How can a small helical protein grip a surface where aromatic rings and aliphatic side chains sit among charged and polar groups? Covering the greasy parts releases water, but any polar group buried along with them needs a new partner. That is the problem posed by this site on an adenylyltransferase AadA C-terminal domain-containing protein from Aspergillaceae. Every structure and binding effect described here comes from computer prediction, and none is measured.

The target sequence: MGKETFIRQIENSVEFKLLDKVVKEEGTAQDAVQDVINLTMSALSIHGPNKQSGIGLPDYNISLAVMELAQRLEPFKHIKLVEFVSHLQKQVAVDPSTNEPLKIQGDILWTGMPSFGYTELETWYEFGGDYKDSEQRKRWVNLNTFLAQLTQAANINYPSSKEEVRFSPLDKSLRAIWTIAMALENEHLPASLTNTAAMEAACQWLIYSAERLWANVLNDRTYPEAAGAGPGKRYKEHSWAGYTHERWGIWEGALKEARASCEDERMGKLIDDALASLRKGMVDQ

The starting design, a 90-residue minibinder: STVLTDEEIKIYVNYHLRVLFRALKDGEGQVAHGSTVNAKQYLRLIFGGDEEKVDGIMKVFLDEYRENLEADTEEEIDEVAEKVVAKIDD

The predicted pose of the binder on its target:
């Protein structure tokens, strides 16, 4: 059962068809959110005594549909999907029999978006890596671009000291570190990695979310050891646990080195745009 | 508008178990956790929230993983996942 069968099953879902209309401008993000709430309420009645199992279906299907559409869409078309996720994330679905919020594994549906983070992580992992054809690379780069736009749109409240940043479903700052480290903290020199999927994805992260990522630097944002926010192989002797001024400077230096060796015109322009965005994000703070 | 059939849900279970297999082999702990959560959620749709049956299938997966550590190709990993999915009907 291959990836194509999985993708076709996503395409056939009611949730995918609903979101496909939104991204094609055949409906509004707000109307789609209401339709998702209606699907959620319908799911309550489908399974006997375990009503929460029924509501897991729209939770997963919406998350999968968003990730699939993000992969298919060019960056300029992501805006409607970002709007949809942003509006959905503000909703609370209430069980009419108890007058309490619906929850999946302790997370409120939809403010917690219980399946969204895991589905994003799994999609990023499974569809990332070296590909034989340019279409799979394009899909993964599009996914990273969408995640950068979500992260830029996230409302992140930085605590005044040493407390962890509160969870936000739109905030994919950790995935940004994973992606940028693959490209810019690789065991191989940036000069030899100028035209890779990871370099292209890293550039998109900076182009679409530099202000947010720099805010993480300014607030010394860290992650638990298990999160994988530590240094890439080239910098394994460093003790980084997230965003630091030193790490940001290394990213700028790595992009400059890659640019100097880049022979591909498209990647050269993309790296230039990433450098400009990285610097502008620092200034506009 | 309609609830997925058990056979349709098994497609999702197979996918998440294949991702879990690769994540465990690669030492990607966060991915493995996420794939486990996703697989169990779909199994709950089949089993109506019977956690003992859900955990039973996950145990079968872990046993098959340990017996098939040399599996490396997508076809080999799919065979492991399909063997586990077949146990859902037992």
């Amino acid at each position: 059962m291959g990836k194509e069968t999985f993708i076709r099953q996503i395409e056939n879902s009611v949730e995918f068809k609903l979101l496909d209309k939104v991204v094609k401008e055949e409906g509004t993000a707000q109307d789609a959110v209401q339709d998702v709430i209606n699907l959620t309420m319908s799911a309550l009645s489908i399974h006997g005594p375990n009503k929460q199992s029924g509501i897991g279906l729209p939770d997963y299907n919406i998350s999968l549909a968003v990730m699939e559409l993000a992969q298919r869409l060019e960056p300029f078309k992501h805006i409607k999907l970002v709007e949809f996720v942003s509006h959905l994330q503000k909703q609370v679905a209430v069980d009419p029999s108890t007058n309490e919020p619906l929850k999946i594994q302790g997370d409120i549906l939809w403010t917690g978006m219980p399946s969204f983070g895991y589905t994003e992580l799994e999609t990023w992992y499974e569809f990332g890596g070296d590909y034989k054809d340019s279409e799979q690379r394009k899909r993964w780069v599009n996914l990273n671009t969408f995640l950068a736009q979500l992260t830029q749109a996230a409302n992140i409240n930085y605590p005044s000291s040493k407390e962890e940043v509160r969870f936000s479903p739109l905030d994919k700052s950790l995935r940004a570190i994973w992606t940028i480290a693959m490209a810019l903290e690789n065991e191989h020199l940036p000069a030899s990695l100028t035209n890779t999927a990871a370099m292209e994805a890293a550039c998109q992260w900076l182009i679409y979310s530099a202000e947010r990522l720099w805010a993480n630097v300014l607030n010394d944002r860290t992650y638990p050891e298990a999160a994988g926010a530590g240094p890439g192989k080239r910098y394994k002797e460093h003790s980084w646990a997230g965003y630091t001024h030193e790490r940001w400077g290394i990213w700028e230096g790595a992009l400059k080195e890659a640019r100097a060796s880049c022979e591909d015109e498209r990647m050269g322009k993309l790296i230039d745009d990433a450098l400009a965005s990285l610097r502008k994000g620092m200034v506009d703070q | 508008s309609t609830v997925l059939t058990d056979e349709e849900i098994k497609i999702y279970v197979n996918y998440h178990l294949r991702v879990l297999f690769r994540a465990l082999k690669d030492g990607e702990g966060q991915v493995a956790h996420g794939s486990t959560v996703n697989a169990k959620q779909y199994l709950r749709l089949i089993f109506g929230g019977d956690e003992e049956k859900v955990d039973g299938i996950m145990k079968v997966f872990l046993d098959e993983y340990r017996e098939n550590l040399e599996a490396d190709t997508e076809e080999e990993i799919d065979e492991v996942a399909e063997k586990v999915v077949a146990k859902i009907d037992d």

Each variant carries mutations in the binder and is compared with the template, meaning the best design so far.

What does S35N do in the binder's second helix, where Ser35 hydrogen-bonds to target Glu122?

It ranks far worse and is set aside. The variant cannot be placed on the target with confidence, so its contacts are unknown. Asparagine can also donate a hydrogen bond, but its larger amide may not fit this close to the glutamate.

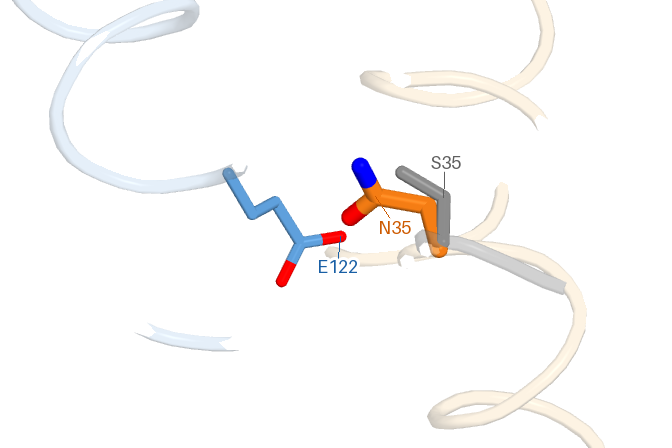
S35N, with the variant laid onto the template's pose, shows the old side chain in gray, the new one in orange and target Glu122 in blue. In every panel, a dashed line is a polar contact in that particular model; the description keeps to bonds found in a majority of the models.

How does G48L fare, given that the binder's loop residue Gly48 only grazes target Asn50?

The ranking is essentially unchanged, and the template keeps glycine. Leucine finds no consistent partner on the target, which suggests that its nonpolar surface has nothing to cover.

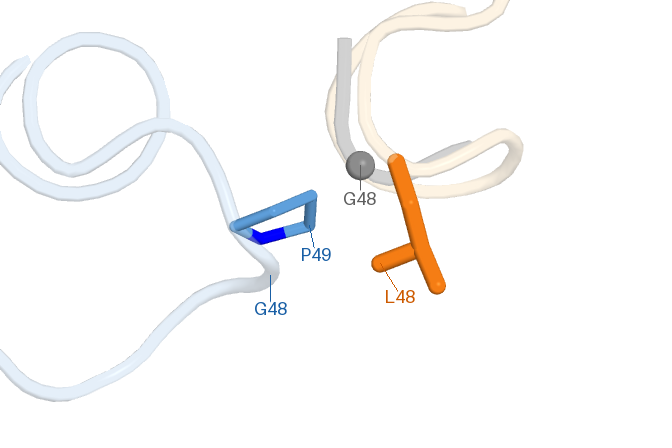
G48L in the binder appears near the target's own Gly48 and Pro49.

Binder Val37 rests against target Tyr118, so what follows from V37T?

The mutation is computed to be favorable and enters the template. Threonine keeps the contact, and binder His33, a turn away on the second helix, gains a hydrogen bond to the same tyrosine. Trading a methyl for a hydroxyl preserves the branched shape and may better suit the partly polar surroundings of that ring.

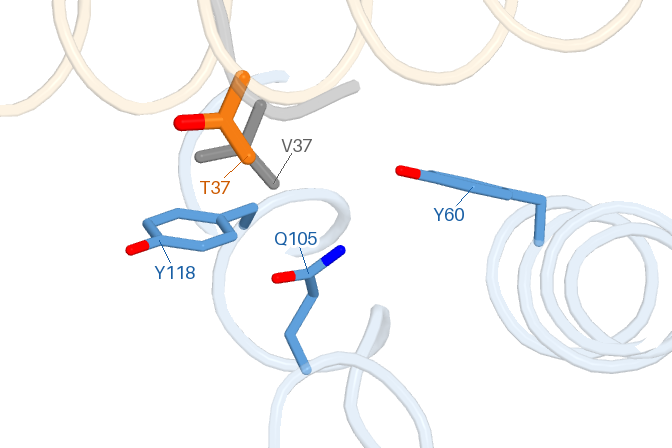
V37T is shown with target Tyr60, Gln105 and Tyr118.

What happens when G34A adds a methyl to binder Gly34, which only brushes target Tyr118 and Glu122?

The result is a large predicted gain, and it is carried forward. Ala34 now sits against the target's Tyr118, while binder Gln30 gains a hydrogen bond to the backbone of target Ala227. The methyl probably fills a small gap, and alanine may also steady the second helix, being less flexible than glycine.

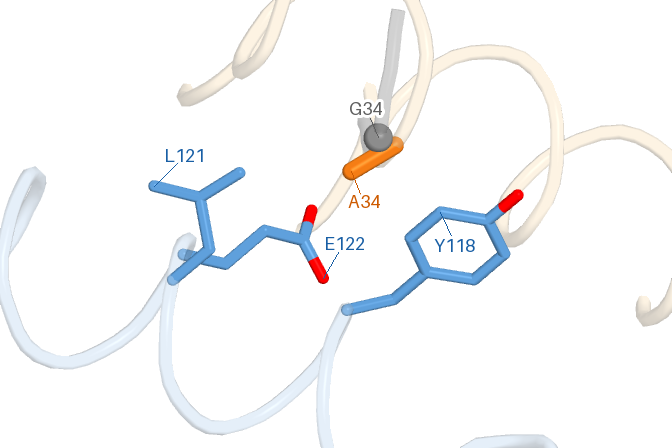
G34A is shown among target Tyr118, Leu121 and Glu122.

In the first helix, binder Ile11 touches target Thr5 and Gln9; what does I11V change?

This variant is predicted to bind more tightly and becomes the template. Valine keeps those contacts and also meets target Met1. Elsewhere, binder Glu8 and Gln41 gain hydrogen bonds to target Gln9 and Ser53, respectively, while binder Ser35 loses its bond to target Glu122. The shorter side chain may let the helices settle a little differently.

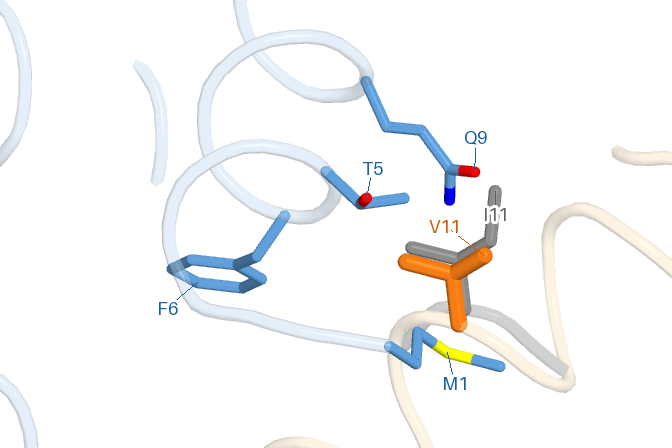
I11V is drawn with target Met1, Thr5, Phe6 and Gln9.

What comes of E82W in the fourth helix, where binder Glu82 lies against target Met1?

It ranks worse, so glutamate stays. Tryptophan makes no lasting contact, binder Asn14 parts from target Met1, and binder Gln41 loses its bonds to target Ser53. The bulky ring apparently finds no pocket beside the start of the target chain.

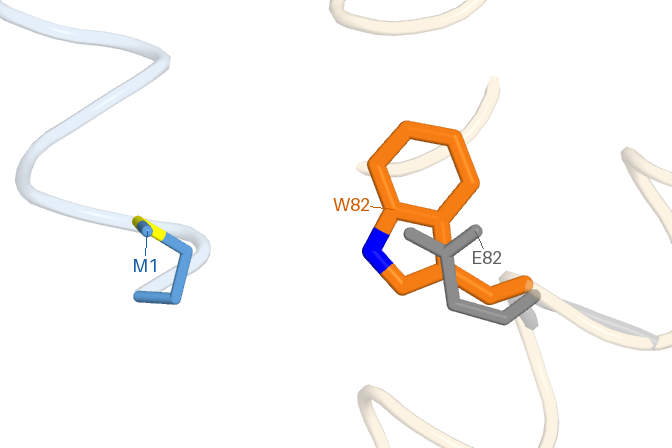
E82W is shown with target Met1.

Nearby, binder Asp78 touches target Met1 and hydrogen-bonds to its backbone; how does D78Y compare?

Binding is predicted to be weaker, and the template is unchanged. Tyrosine leans on target Gly2 without the hydrogen bond, and binder Val11 and Asn14 both lose touch with target Met1. A compact carboxylate seems better suited to holding this end of the target in place.

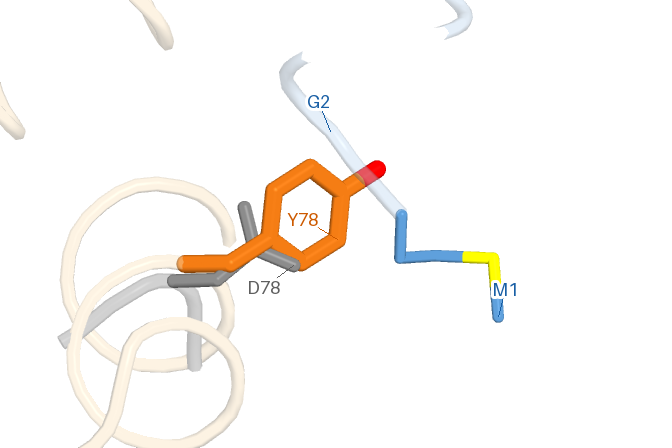
D78Y appears beside target Met1 and Gly2.

What about R22N, when binder Arg22 forms a salt bridge with target Glu126 and meets target Tyr125 through packing and a backbone hydrogen bond?

The mutation is predicted to be tolerated, with no real change in rank, and is not adopted. Asparagine keeps the interactions with the tyrosine and replaces the salt bridge with a hydrogen bond. A neutral polar partner appears to be enough for this glutamate.

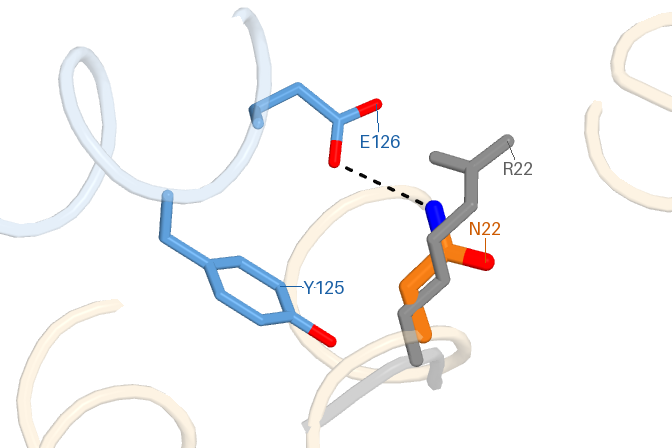
R22N is drawn with target Tyr125 and Glu126.

Binder Tyr15 nestles against target Phe6, Glu126 and Phe127; what is the effect of Y15H?

It is computed to be unfavorable, so tyrosine remains. Of those partners, histidine retains only Phe6, and target Glu126 shifts its salt bridge from binder Arg22 to binder Arg18. The smaller, more polar ring probably cannot span this aromatic patch.

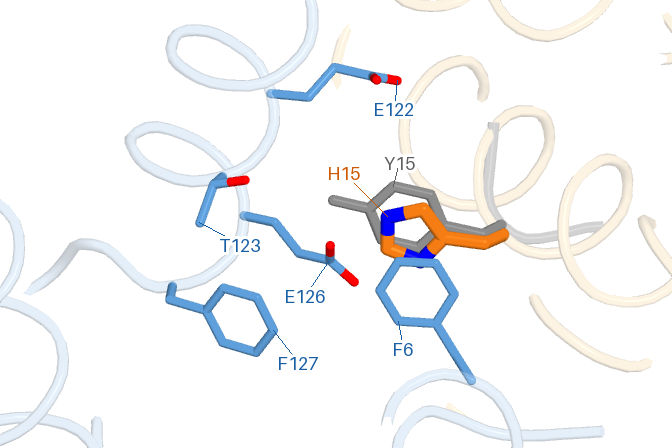
Y15H is shown with target Phe6, Glu122, Thr123, Glu126 and Phe127.

How does the contact between binder Ala34 and target Tyr118 respond to A34L?

The predicted loss is large, and alanine is kept. No reliable arrangement of the complex emerges. Taken together, glycine, alanine and leucine suggest a space with room for a methyl group but too little for a long, branched side chain.

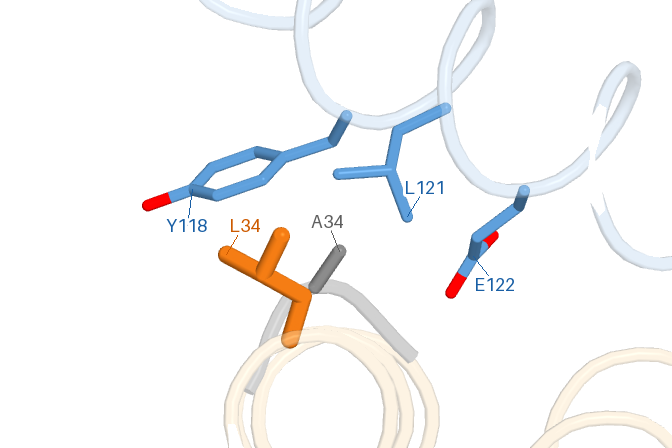
A34L appears with target Tyr118, Leu121 and Glu122.

What does E8N do, given that binder Glu8 lies against target Gln9 and shares a backbone hydrogen bond with it?

The variant ranks far worse and is dropped. Asparagine keeps the same interactions, so the local contacts do not explain the result. Farther off, binder Val3 leaves target Ile46 and binder Gln41 loses its bonds to target Ser53, but these changes also occur in variants that suffer less.

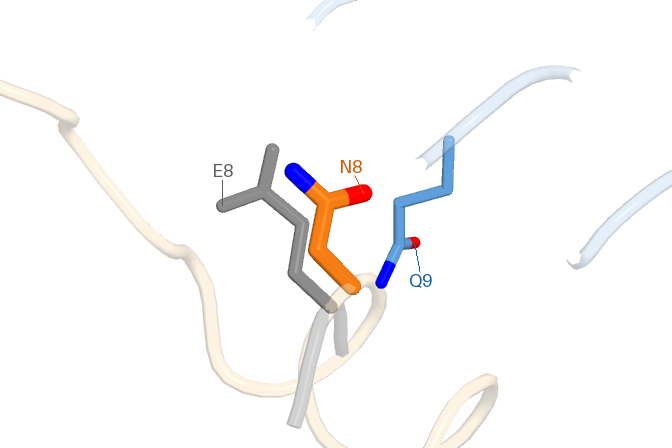
E8N is shown next to target Gln9.

On the second helix, binder Leu45 contacts target Ser53 and Leu57; what happens with L45R?

It is predicted to be severely damaging, and leucine stays. Arginine reaches a different set of target residues, lying against Gly56 and Tyr60, pairing with the charge of Asp59 and hydrogen-bonding to Ser115. Meanwhile, binder Tyr15 loses target Phe127, and binder Val19 and Arg22 lose interactions with target Tyr125. The new polar contacts seem to come with a shifted pose that loosens the first helix's hold.

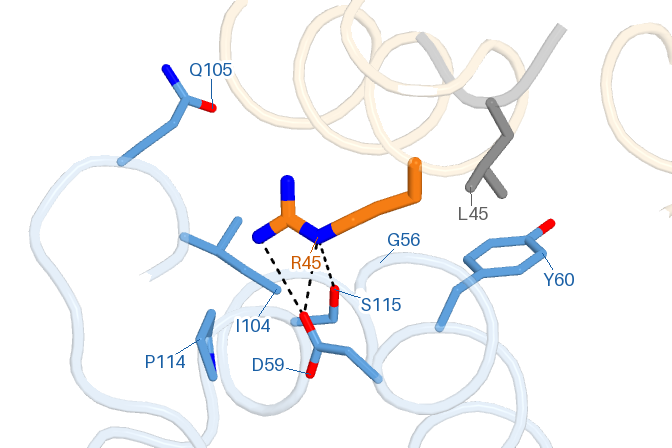
L45R, with the old binder laid onto the new pose, is shown with target Gly56, Asp59, Tyr60, Ile104, Gln105, Pro114 and Ser115.

How does Q30G+H33A fare, where binder Gln30 touches target Trp178 and bonds to the target backbone at Ala226 and Ala227, and binder His33 packs and hydrogen-bonds with target Tyr118?

The pair is predicted to bind far more weakly and is not kept. Glycine merely skims target Leu121, and alanine has no dependable contact. Lost packing, lost hydrogen bonds and a more flexible helix could all contribute, and the cost cannot be assigned to either mutation alone.

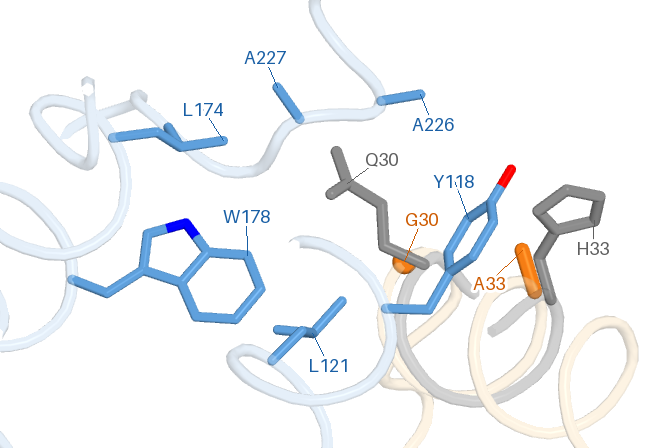
Q30G+H33A is drawn with target Tyr118, Leu121, Leu174, Trp178, Ala226 and Ala227.

What results from R18M+Q41F, when binder Arg18 scarcely reaches target Met1, Gly2 and Lys3, and binder Gln41 bonds to target Ser53 and touches target Tyr60?

The combination is predicted to be advantageous, and both mutations join the template. Methionine settles on target Gly2, while phenylalanine covers target Ser53, Gly56, Leu57 and Tyr60. Binder Asn38 and Asp78 gain hydrogen bonds to target Tyr60 and Gly2, respectively, although binder His33 loses its bond to target Tyr118. The ring may fill the hollow that Gly56 leaves on the target helix, and methionine removes a positive charge near target Lys3, but neither mutation is tested alone.

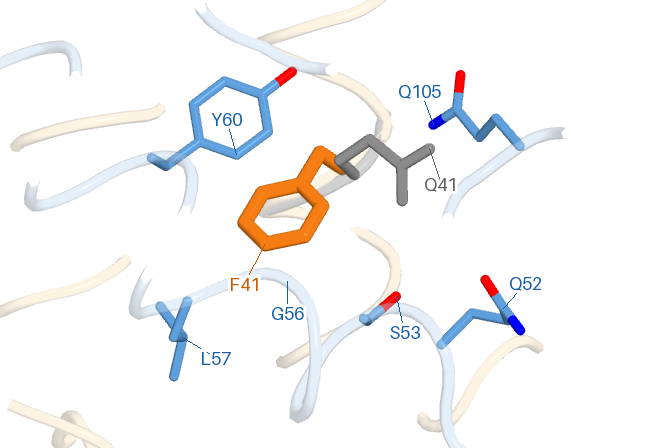
Q41F is shown with target Gln52, Ser53, Gly56, Leu57, Tyr60 and Gln105.

What does R22K+V31A change, with binder Arg22 engaging target Tyr125 and Glu126, and binder Val31 lying on target Leu121 and Tyr125?

It ranks about level with the template, which stays as it is. Lysine preserves the salt bridge and the interactions with the tyrosine, while alanine keeps target Tyr125 but loses target Leu121. Both positions seem to allow some latitude, though opposing effects could be cancelling.

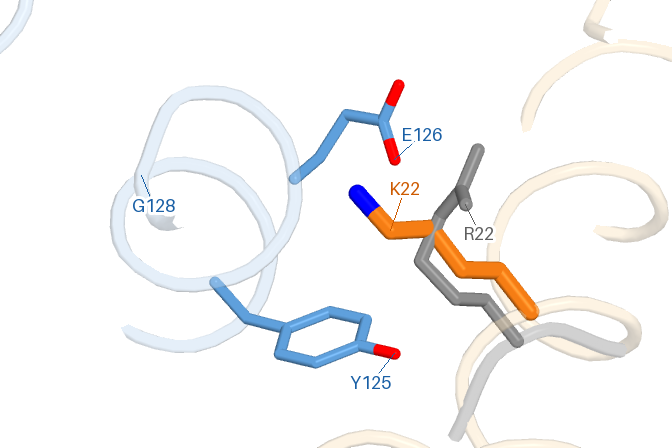
R22K appears with target Tyr125 and Glu126.

Binder Glu74 forms a salt bridge from the fourth helix to target Lys3; does shortening it with E74D matter?

The mutation is computed to be roughly neutral and is not taken up. Aspartate still pairs with the lysine, although it also lies near the like charge of target Glu126. Either acid apparently has enough reach.

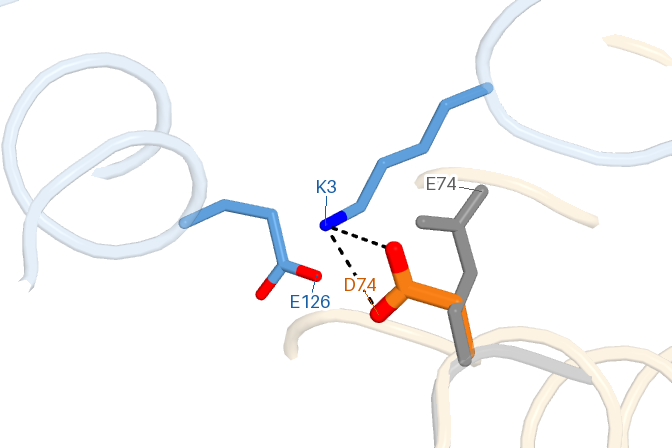
E74D is drawn with target Lys3 and Glu126.

Which design ranks best overall?

It is the one carrying I11V+R18M+G34A+V37T+Q41F, which ranks far better than the start and has a confidently predicted interface.

Its sequence: STVLTDEEIKVYVNYHLMVLFRALKDGEGQVAHASTTNAKFYLRLIFGGDEEKVDGIMKVFLDEYRENLEADTEEEIDEVAEKVVAKIDD

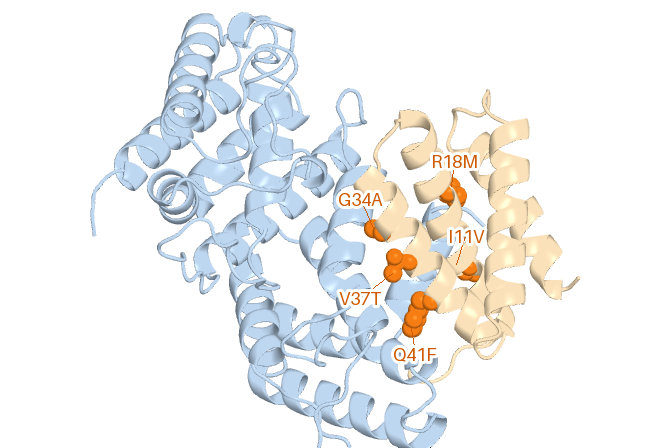
The whole final complex shows the target in pale blue and the binder in pale orange, with side chains that differ from the start as orange spheres.

What does this target want from a binder?

The predictions favor two helices fitted closely to the target's aromatic residues. On the binder's first helix, they prefer valine to isoleucine at position 11, tyrosine to histidine at 15 against target Phe6 and Phe127, and, for unclear reasons, glutamate to asparagine at 8. On the second, they favor small side chains in the middle: binder Ala34 and Thr37 against target Tyr118, and binder Ser35 beside target Glu122. Farther along, they favor nonpolar binder Phe41 and Leu45 near target Ser53, with Phe41 supported only in company with binder Met18. Binder Gln30 and His33 are best retained as a pair, and the fourth helix's acids suit the start of the target chain.

Binder positions 22, 48 and 74 tolerate the replacements tried. The predictions argue against extra bulk at binder positions 34 and 35, aromatic rings at 78 and 82, and arginine at 45, even though it makes a new salt bridge.